# Substitutions in a nanobody against a HicA family toxin

Target, a bacterial addiction module toxin of the HicA family: MTPKLPSFNACQVISILKRHGFALDRQSGSHAVFIHSDGRRTTVPIHGKRDLGKGILHQIMKDAELTLDDMMKG

Starting binder, a 123-residue nanobody: QLQLVETGGGLVKPGGSLRLSCVVSGFPVLGHRMAWVRQAPGKELEWVSTISEFLGTTYYEDSVRGRFTISTDNAKNTLYLQMSSLKPEDTAVYYCARSRTPRSRNPSYFDPWGQGTQVTVSS

The site on the toxin includes a hydrophobic patch around Leu5, Met61 and Leu68, an acidic stretch with Glu65, Asp69 and Asp70, the N-terminal residues, and Asp38 and Arg40. The nanobody meets it with all three binding loops, CDR1, CDR2 and CDR3. Numbering runs sequentially along each chain and follows no antibody scheme. All structures and effects on binding here are computed predictions, not laboratory measurements.

## Gly31Lys

Gly31 in CDR1 hydrogen bonds through its backbone to the target's Thr67 and Asp69. Does Gly31Lys reduce affinity for the target?

Yes, predicted affinity falls, and the starting design remains the current lead. The variant has no reliable pose, so its contacts are unknown. A charged side chain may be unwelcome so near the target's hydrophobic Leu68.

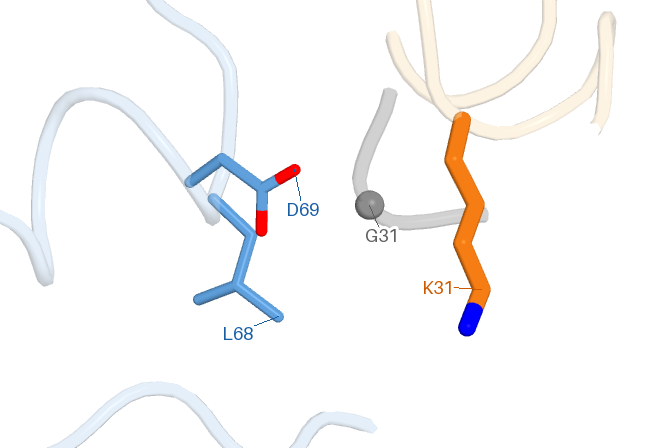
Gly31Lys, with the old side chain in gray, the new one in orange, and the target's Leu68 and Asp69 in blue. Throughout, dashed lines are the polar contacts of just the one model drawn; the text follows the consensus of the predictions, so the two can differ.

## Arg33Leu/Leu55Asp/Arg103Ile

The binder's Arg33 and Arg103 form salt bridges with the target's Asp70 and Glu65, respectively, while its Leu55 rests against Met61, Lys62 and Glu65. Would you keep a variant replacing all three, or drop it?

Drop it; modelled binding suffers, and no convincing complex emerges. Removing two positive charges and adding a negative one probably suits this acidic surface poorly, though no single substitution can be blamed.

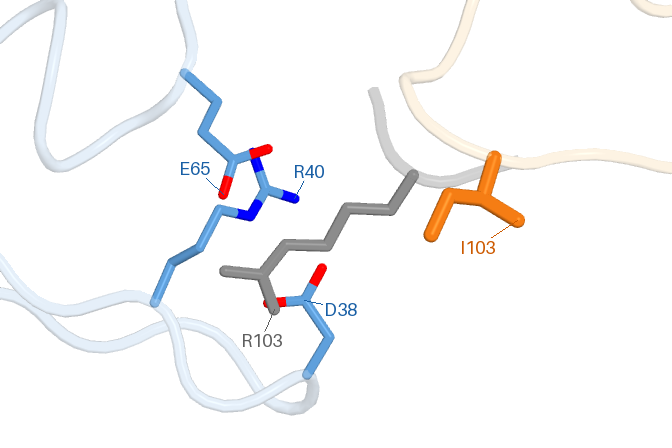
Arg103Ile, overlaid on the earlier pose beside the target's Asp38, Arg40 and Glu65.

## Arg33His

Besides pairing with the target's Asp70, Arg33 in CDR1 touches Thr67 and hydrogen bonds to the Glu65 backbone. Will the target be bound less tightly after Arg33His?

Yes, less tightly, according to the prediction, and the binder's placement becomes uncertain. Histidine is shorter and mostly neutral, so it probably cannot span the same partners.

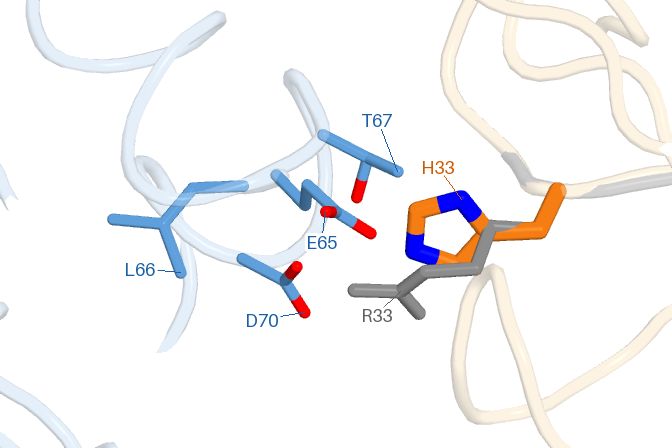
Arg33His, overlaid on the earlier pose near the target's Glu65, Thr67 and Asp70.

## Phe54Arg

Phe54 in CDR2 nestles among the target's Leu5, His58, Met61 and Leu68. Is the Phe54Arg variant a stronger or weaker binder than the current lead?

It is predicted to be weaker, with no dependable binding arrangement. The likely cost is putting a charge into a largely hydrophobic patch.

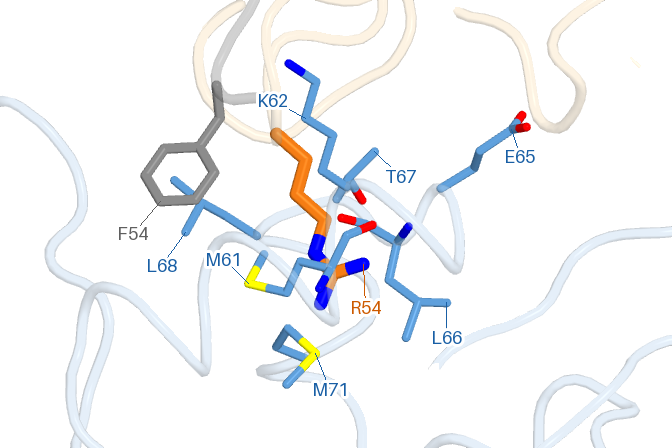
Phe54Arg, overlaid on the earlier pose among target residues including Met61, Leu66 and Leu68.

## Tyr59Lys/Pro102Thr/Arg103His

The binder's Tyr59 and Pro102 only graze the target, whereas Arg103 in CDR3 engages the target's Asp38, Arg40 and Glu65. How does replacing these three binder residues change affinity?

Predicted affinity is about the same, so the current lead stays. Thr102 gains a hydrogen bond to the target's Glu65, while Lys59 and His103 make no lasting contact. Some CDR1 contacts also disappear, including the Arg33 salt bridge. Gains may offset losses, but the effects cannot be separated.

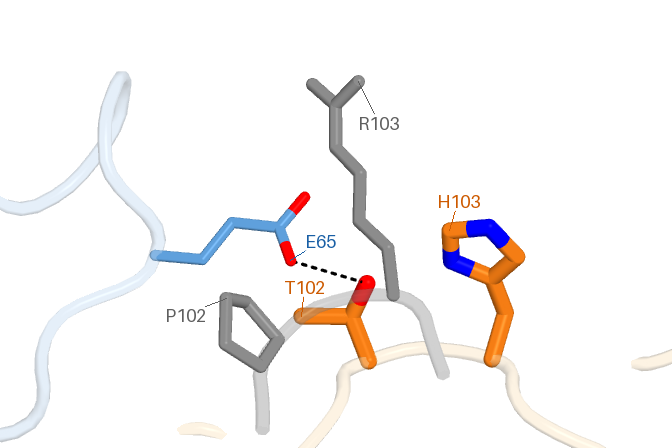
Arg103His and Pro102Thr near the target's Glu65, with the old binder overlaid on the new pose.

## Gly31Ser

The binder's Gly31 holds the target's Thr67 and Asp69 by its backbone alone. Is Gly31Ser worth synthesizing if the goal is tighter binding?

Yes, likely so: predicted binding improves, and this becomes the current lead. Ser31 keeps both backbone hydrogen bonds and adds contact with the target's Leu68. Replacing glycine may also steady the loop.

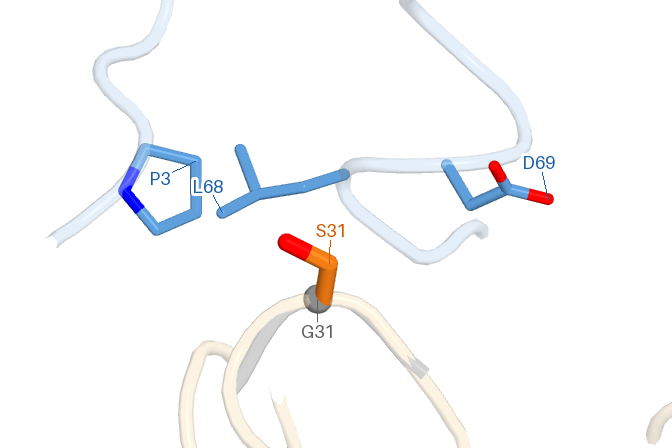
Gly31Ser beside the target's Pro3, Leu68 and Asp69.

## Ser52Asn

Ser52 in CDR2 has no consistent contact with the target. Does Ser52Asn reduce affinity?

No, it raises predicted affinity and is carried forward. Asn52 hydrogen bonds to the backbone of the target's Leu66, although the binder's Leu55 loses touch with Glu65. The longer amide side chain appears to reach a partner that serine cannot.

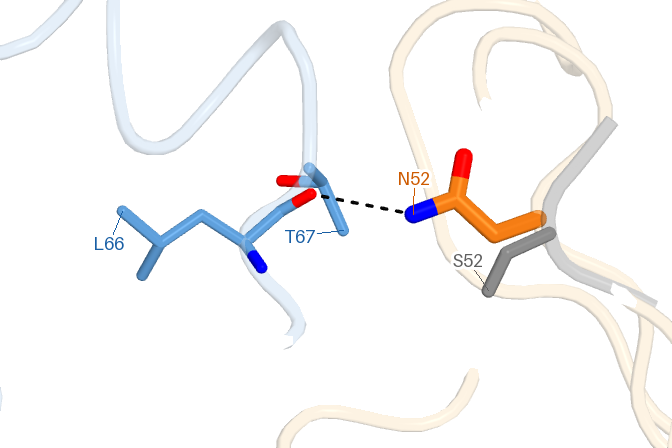
Ser52Asn beside the target's Leu66 and Thr67.

## Arg33Lys

The binder's Arg33 links the target's Glu65 backbone, Thr67 and Asp70. Would you keep Arg33Lys or drop it?

Drop it; computed binding suffers greatly. Lys33 retains the backbone hydrogen bond and the Thr67 contact but lacks the salt bridge, and the binder's Arg103 loses contacts with the target's Asp38 and Arg40. Positive charge alone seems insufficient: arginine's broad guanidinium group may help seat the binder.

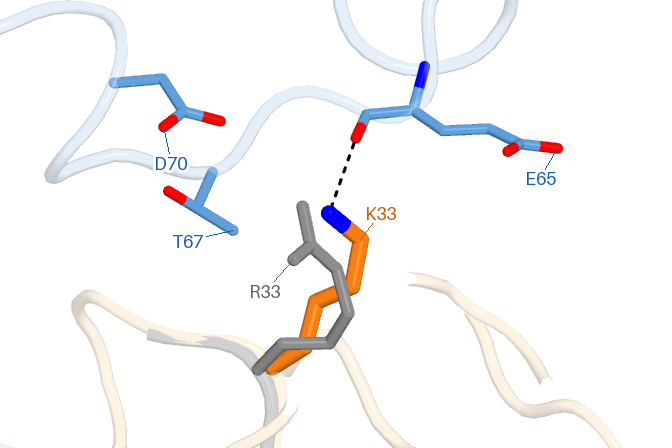
Arg33Lys with the target's Glu65, Thr67 and Asp70.

## Glu53Ala/Arg100Leu/Tyr109Asp

Glu53 in CDR2 and Arg100 and Tyr109 in CDR3 have no stable partners on the target. Will it be bound less tightly once all three are replaced?

No, more tightly in the prediction, and all three enter the current lead. The new residues make no steady target contact either, though the binder's Pro102 settles against the target's Arg40. The contacts do not really explain the gain, which may involve loop shape and cannot be assigned to one substitution.

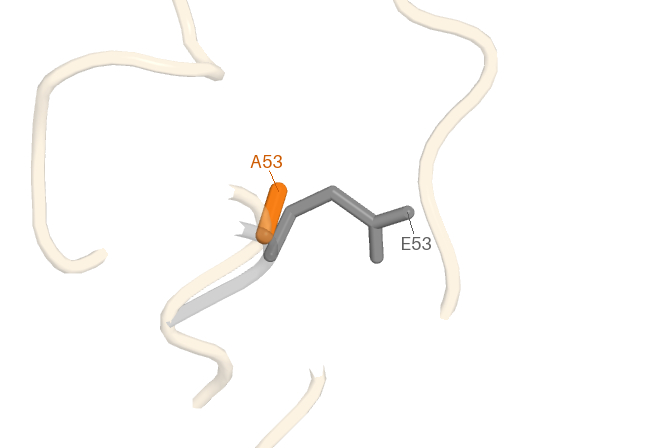
Glu53Ala, with no target residue near enough to be drawn.

## Leu55Tyr

Leu55 in CDR2 now lies against the target's His58 and Met61. Is the Leu55Tyr variant stronger or weaker than the current lead?

Weaker, as modelled. Tyr55 keeps those contacts, hydrogen bonds to His58 and reaches Lys62, but the binder's Phe54 loses the target's Leu5 and Met61. The larger ring may gain its contacts at its neighbor's expense.

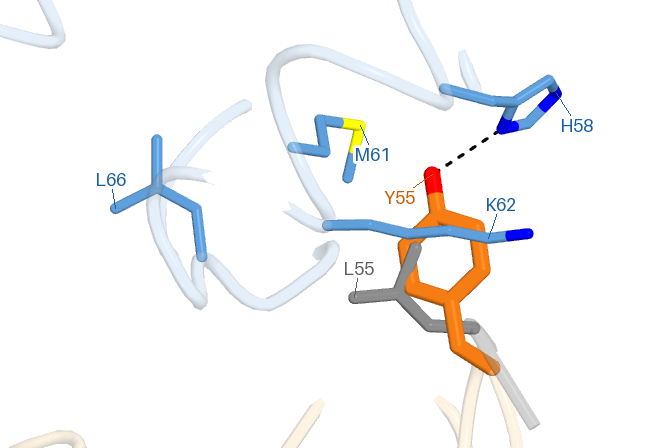
Leu55Tyr with the target's His58, Met61, Lys62 and Leu66.

## Phe54Pro

In the current lead, Phe54 covers the target's Leu5, Met61 and Leu68. How does Phe54Pro change affinity?

It is predicted to lower it sharply. Pro54 touches only the target's Thr67 and Leu68. Proline is probably too compact to fill the patch, and it may also distort CDR2.

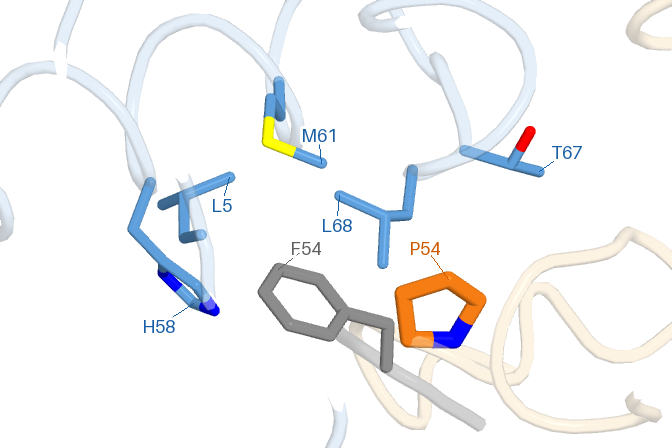
Phe54Pro with the target's Leu5, His58, Met61, Thr67 and Leu68.

## Ser31Met

The binder's Ser31 touches the target's Leu68 and makes backbone hydrogen bonds to Thr67 and Asp69. Is Ser31Met worth making for tighter binding?

Probably not; predicted binding looks unchanged, and serine stays. Met31 spreads over the target's Pro3, Leu68, Asp69 and Met72 but loses the Thr67 bond. There seems to be room for a long, uncharged side chain, without a net benefit.

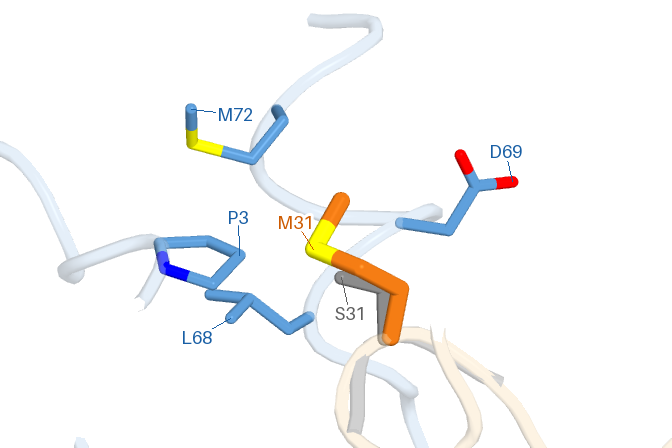
Ser31Met among the target's Pro3, Leu68, Asp69 and Met72.

## Arg33Leu/Asn52Pro/Phe54Tyr

The binder's Arg33 and Asn52 hydrogen bond to the target backbone at Glu65 and Leu66, while its Phe54 occupies the hydrophobic patch. Does replacing them together reduce affinity?

Yes, expected affinity drops steeply, and no trustworthy pose is found. Leucine and proline side chains cannot make those bonds, and tyrosine brings a hydroxyl to a greasy surface. Any of these could contribute.

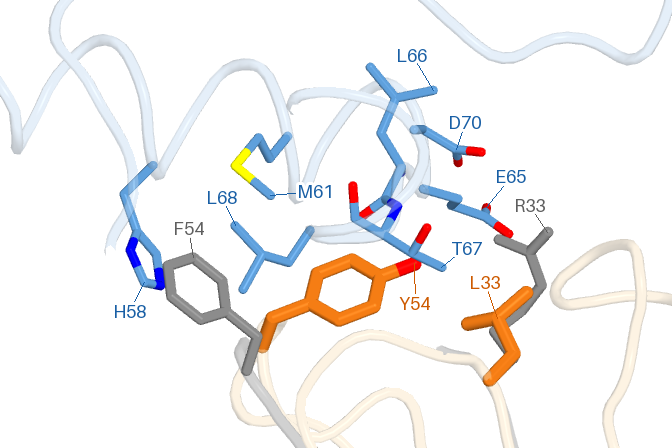
Phe54Tyr and Arg33Leu, overlaid on the earlier pose near the target's Met61, Glu65, Leu68 and Asp70.

## Pro28Trp

Pro28 in CDR1 just brushes the target's Pro3. Would you keep Pro28Trp or drop it?

Keep it; predicted binding improves, making this the current lead. Trp28 lies across the target's Met1, Thr2 and Pro3, while the binder's Ser31 shifts its packing from Leu68 to Asp69. The broad indole ring probably helps by covering more of the target's N-terminus.

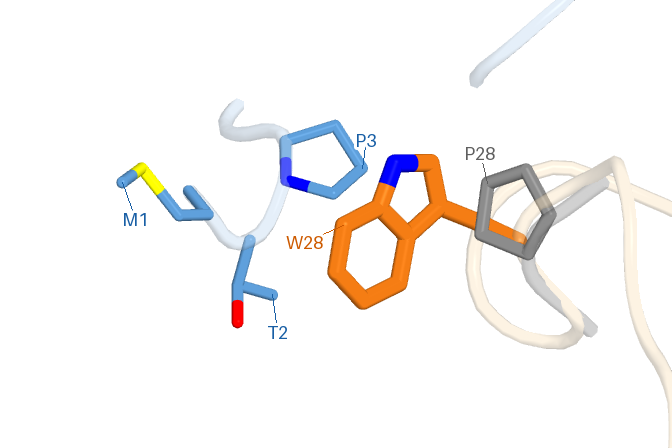
Pro28Trp beside the target's Met1, Thr2 and Pro3.

## Ser31Ala

The binder's Ser31 now leans on the target's Asp69, with both backbone hydrogen bonds intact. Will the target be held less tightly after Ser31Ala?

No, about equally tightly in the model, and serine is retained. Ala31 preserves these contacts and also touches the target's Leu68, suggesting that the serine hydroxyl is dispensable.

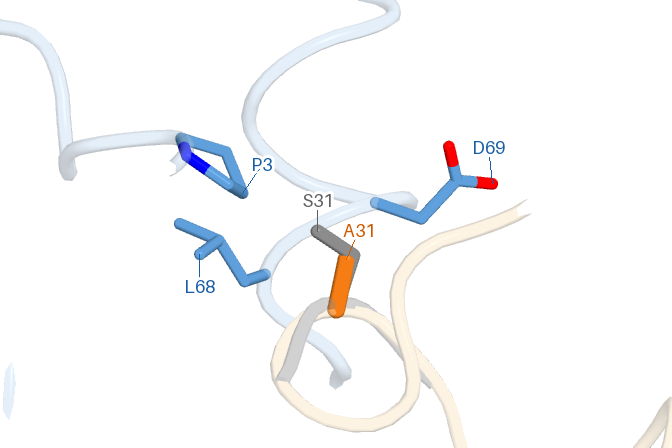
Ser31Ala beside the target's Pro3, Leu68 and Asp69.

## Ser31Glu

Ser31 in the current lead contacts the target's Thr67 and Asp69. Does Ser31Glu give a stronger or weaker binder?

A weaker one, by prediction. Glu31 keeps the backbone bonds and adds packing against the target's Pro3 and Leu68, but brings its negative charge close to Asp69. Repulsion is a plausible cause. The binder also loses the contact from Trp28 to the target's Thr2 and a salt bridge from Arg103 to the target's Asp38.

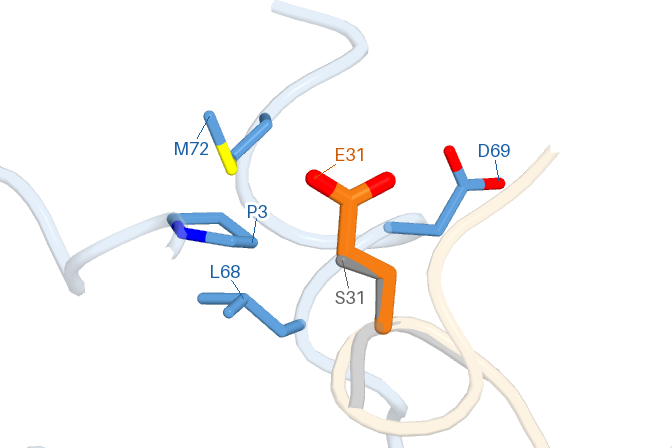
Ser31Glu among the target's Pro3, Leu68, Asp69 and Met72.

## Trp28Pro/Val29Ile/Ser31Asp

In CDR1, Trp28 covers the target's N-terminus, Val29 has no regular partner, and Ser31 bonds to the target's Thr67 and Asp69. How does replacing all three change affinity?

Computed affinity goes down. Pro28 and Ile29 make no persistent contact, Asp31 keeps only the backbone bonds, and the binder's Arg103 loses its salt bridge to the target's Asp38. Lost tryptophan packing and added negative charge could both matter, but neither is isolated here.

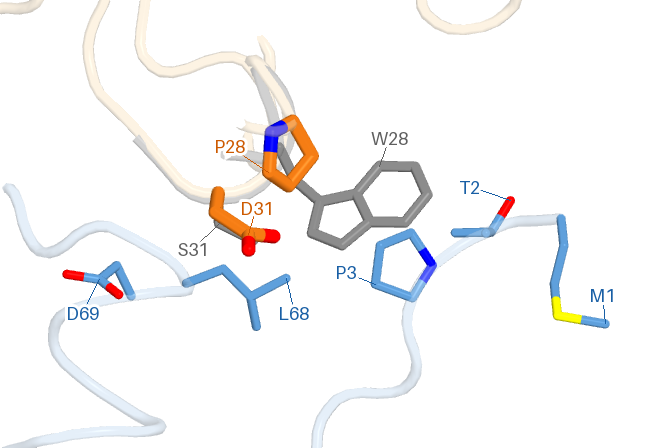
Ser31Asp and Trp28Pro with the target's Met1, Thr2, Pro3, Leu68 and Asp69.

## Phe54Leu

The binder's Phe54 sits against the target's Leu5, His58, Met61 and Leu68. Is Phe54Leu worth synthesizing for a tighter grip?

Probably not; modelled binding is about level, so phenylalanine stays. Leu54 holds the target's Met61 and Leu68, and the neighboring Leu55 picks up the target's His58. A sizable hydrophobic side chain apparently suffices, even without an aromatic ring.

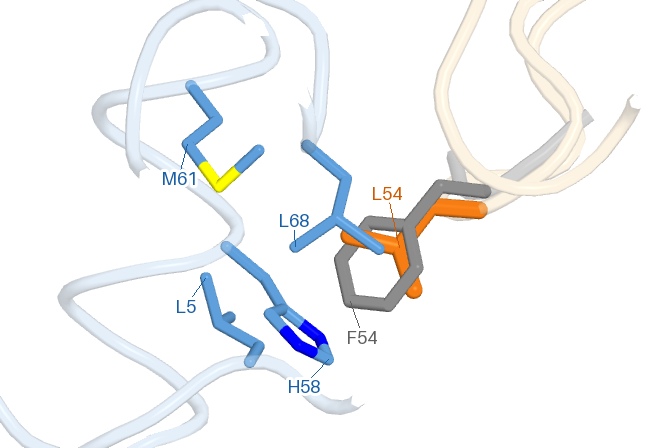
Phe54Leu with the target's Leu5, His58, Met61 and Leu68.

## Pro102Ala

Pro102 in CDR3 rests on the target's Arg40 and Glu65. Does Pro102Ala reduce affinity?

No, predicted affinity stays much as it is, and the current lead is unchanged. Ala102 only skims those residues, and the binder's Arg103 loses its salt bridge with the target's Asp38, so these contacts seem to contribute little.

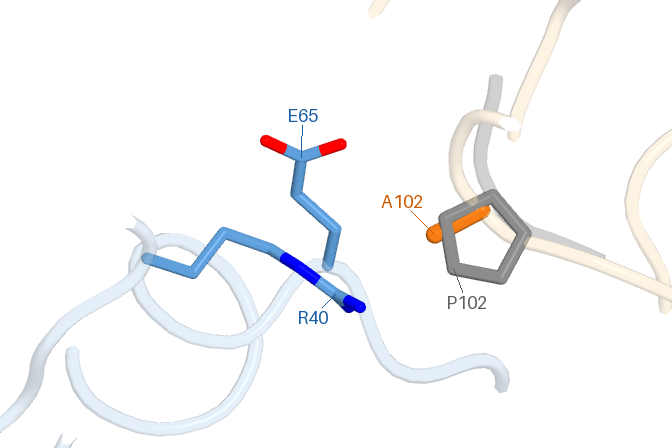
Pro102Ala beside the target's Arg40 and Glu65.

## Pro28Trp/Gly31Ser/Ser52Asn/Glu53Ala/Arg100Leu/Tyr109Asp

The best design overall carries these six substitutions and is predicted to bind far better than the start, with a confidently modelled interface.

Its sequence: QLQLVETGGGLVKPGGSLRLSCVVSGFWVLSHRMAWVRQAPGKELEWVSTINAFLGTTYYEDSVRGRFTISTDNAKNTLYLQMSSLKPEDTAVYYCARSLTPRSRNPSDFDPWGQGTQVTVSS

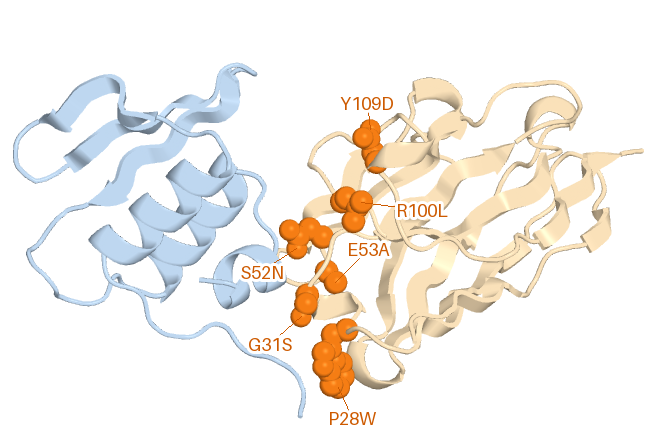
The whole final complex, with the target in pale blue, the binder in pale orange, and side chains that differ from the start as orange spheres.

What does this target want from a binder?

The predictions favor two anchors: arginine at binder position 33, facing the target's Glu65, Thr67 and Asp70, and phenylalanine or leucine at 54, on the patch around the target's Met61 and Leu68. Around them, they favor tryptophan at 28 to cover the target's N-terminus and asparagine at 52 to reach its Leu66 backbone. Binder position 31 bonds through its backbone and does best with an uncharged side chain, whether serine, alanine or methionine. CDR3 positions 102 and 103 appear more forgiving, and Ala53, Leu100 and Asp109 are supported only as a group.

The predictions argue against lysine or glutamate at binder position 31, histidine or even lysine at 33, arginine or proline at 54, and tyrosine at 55. Extra contacts seem not to pay when they bring like charges together or disturb an anchor.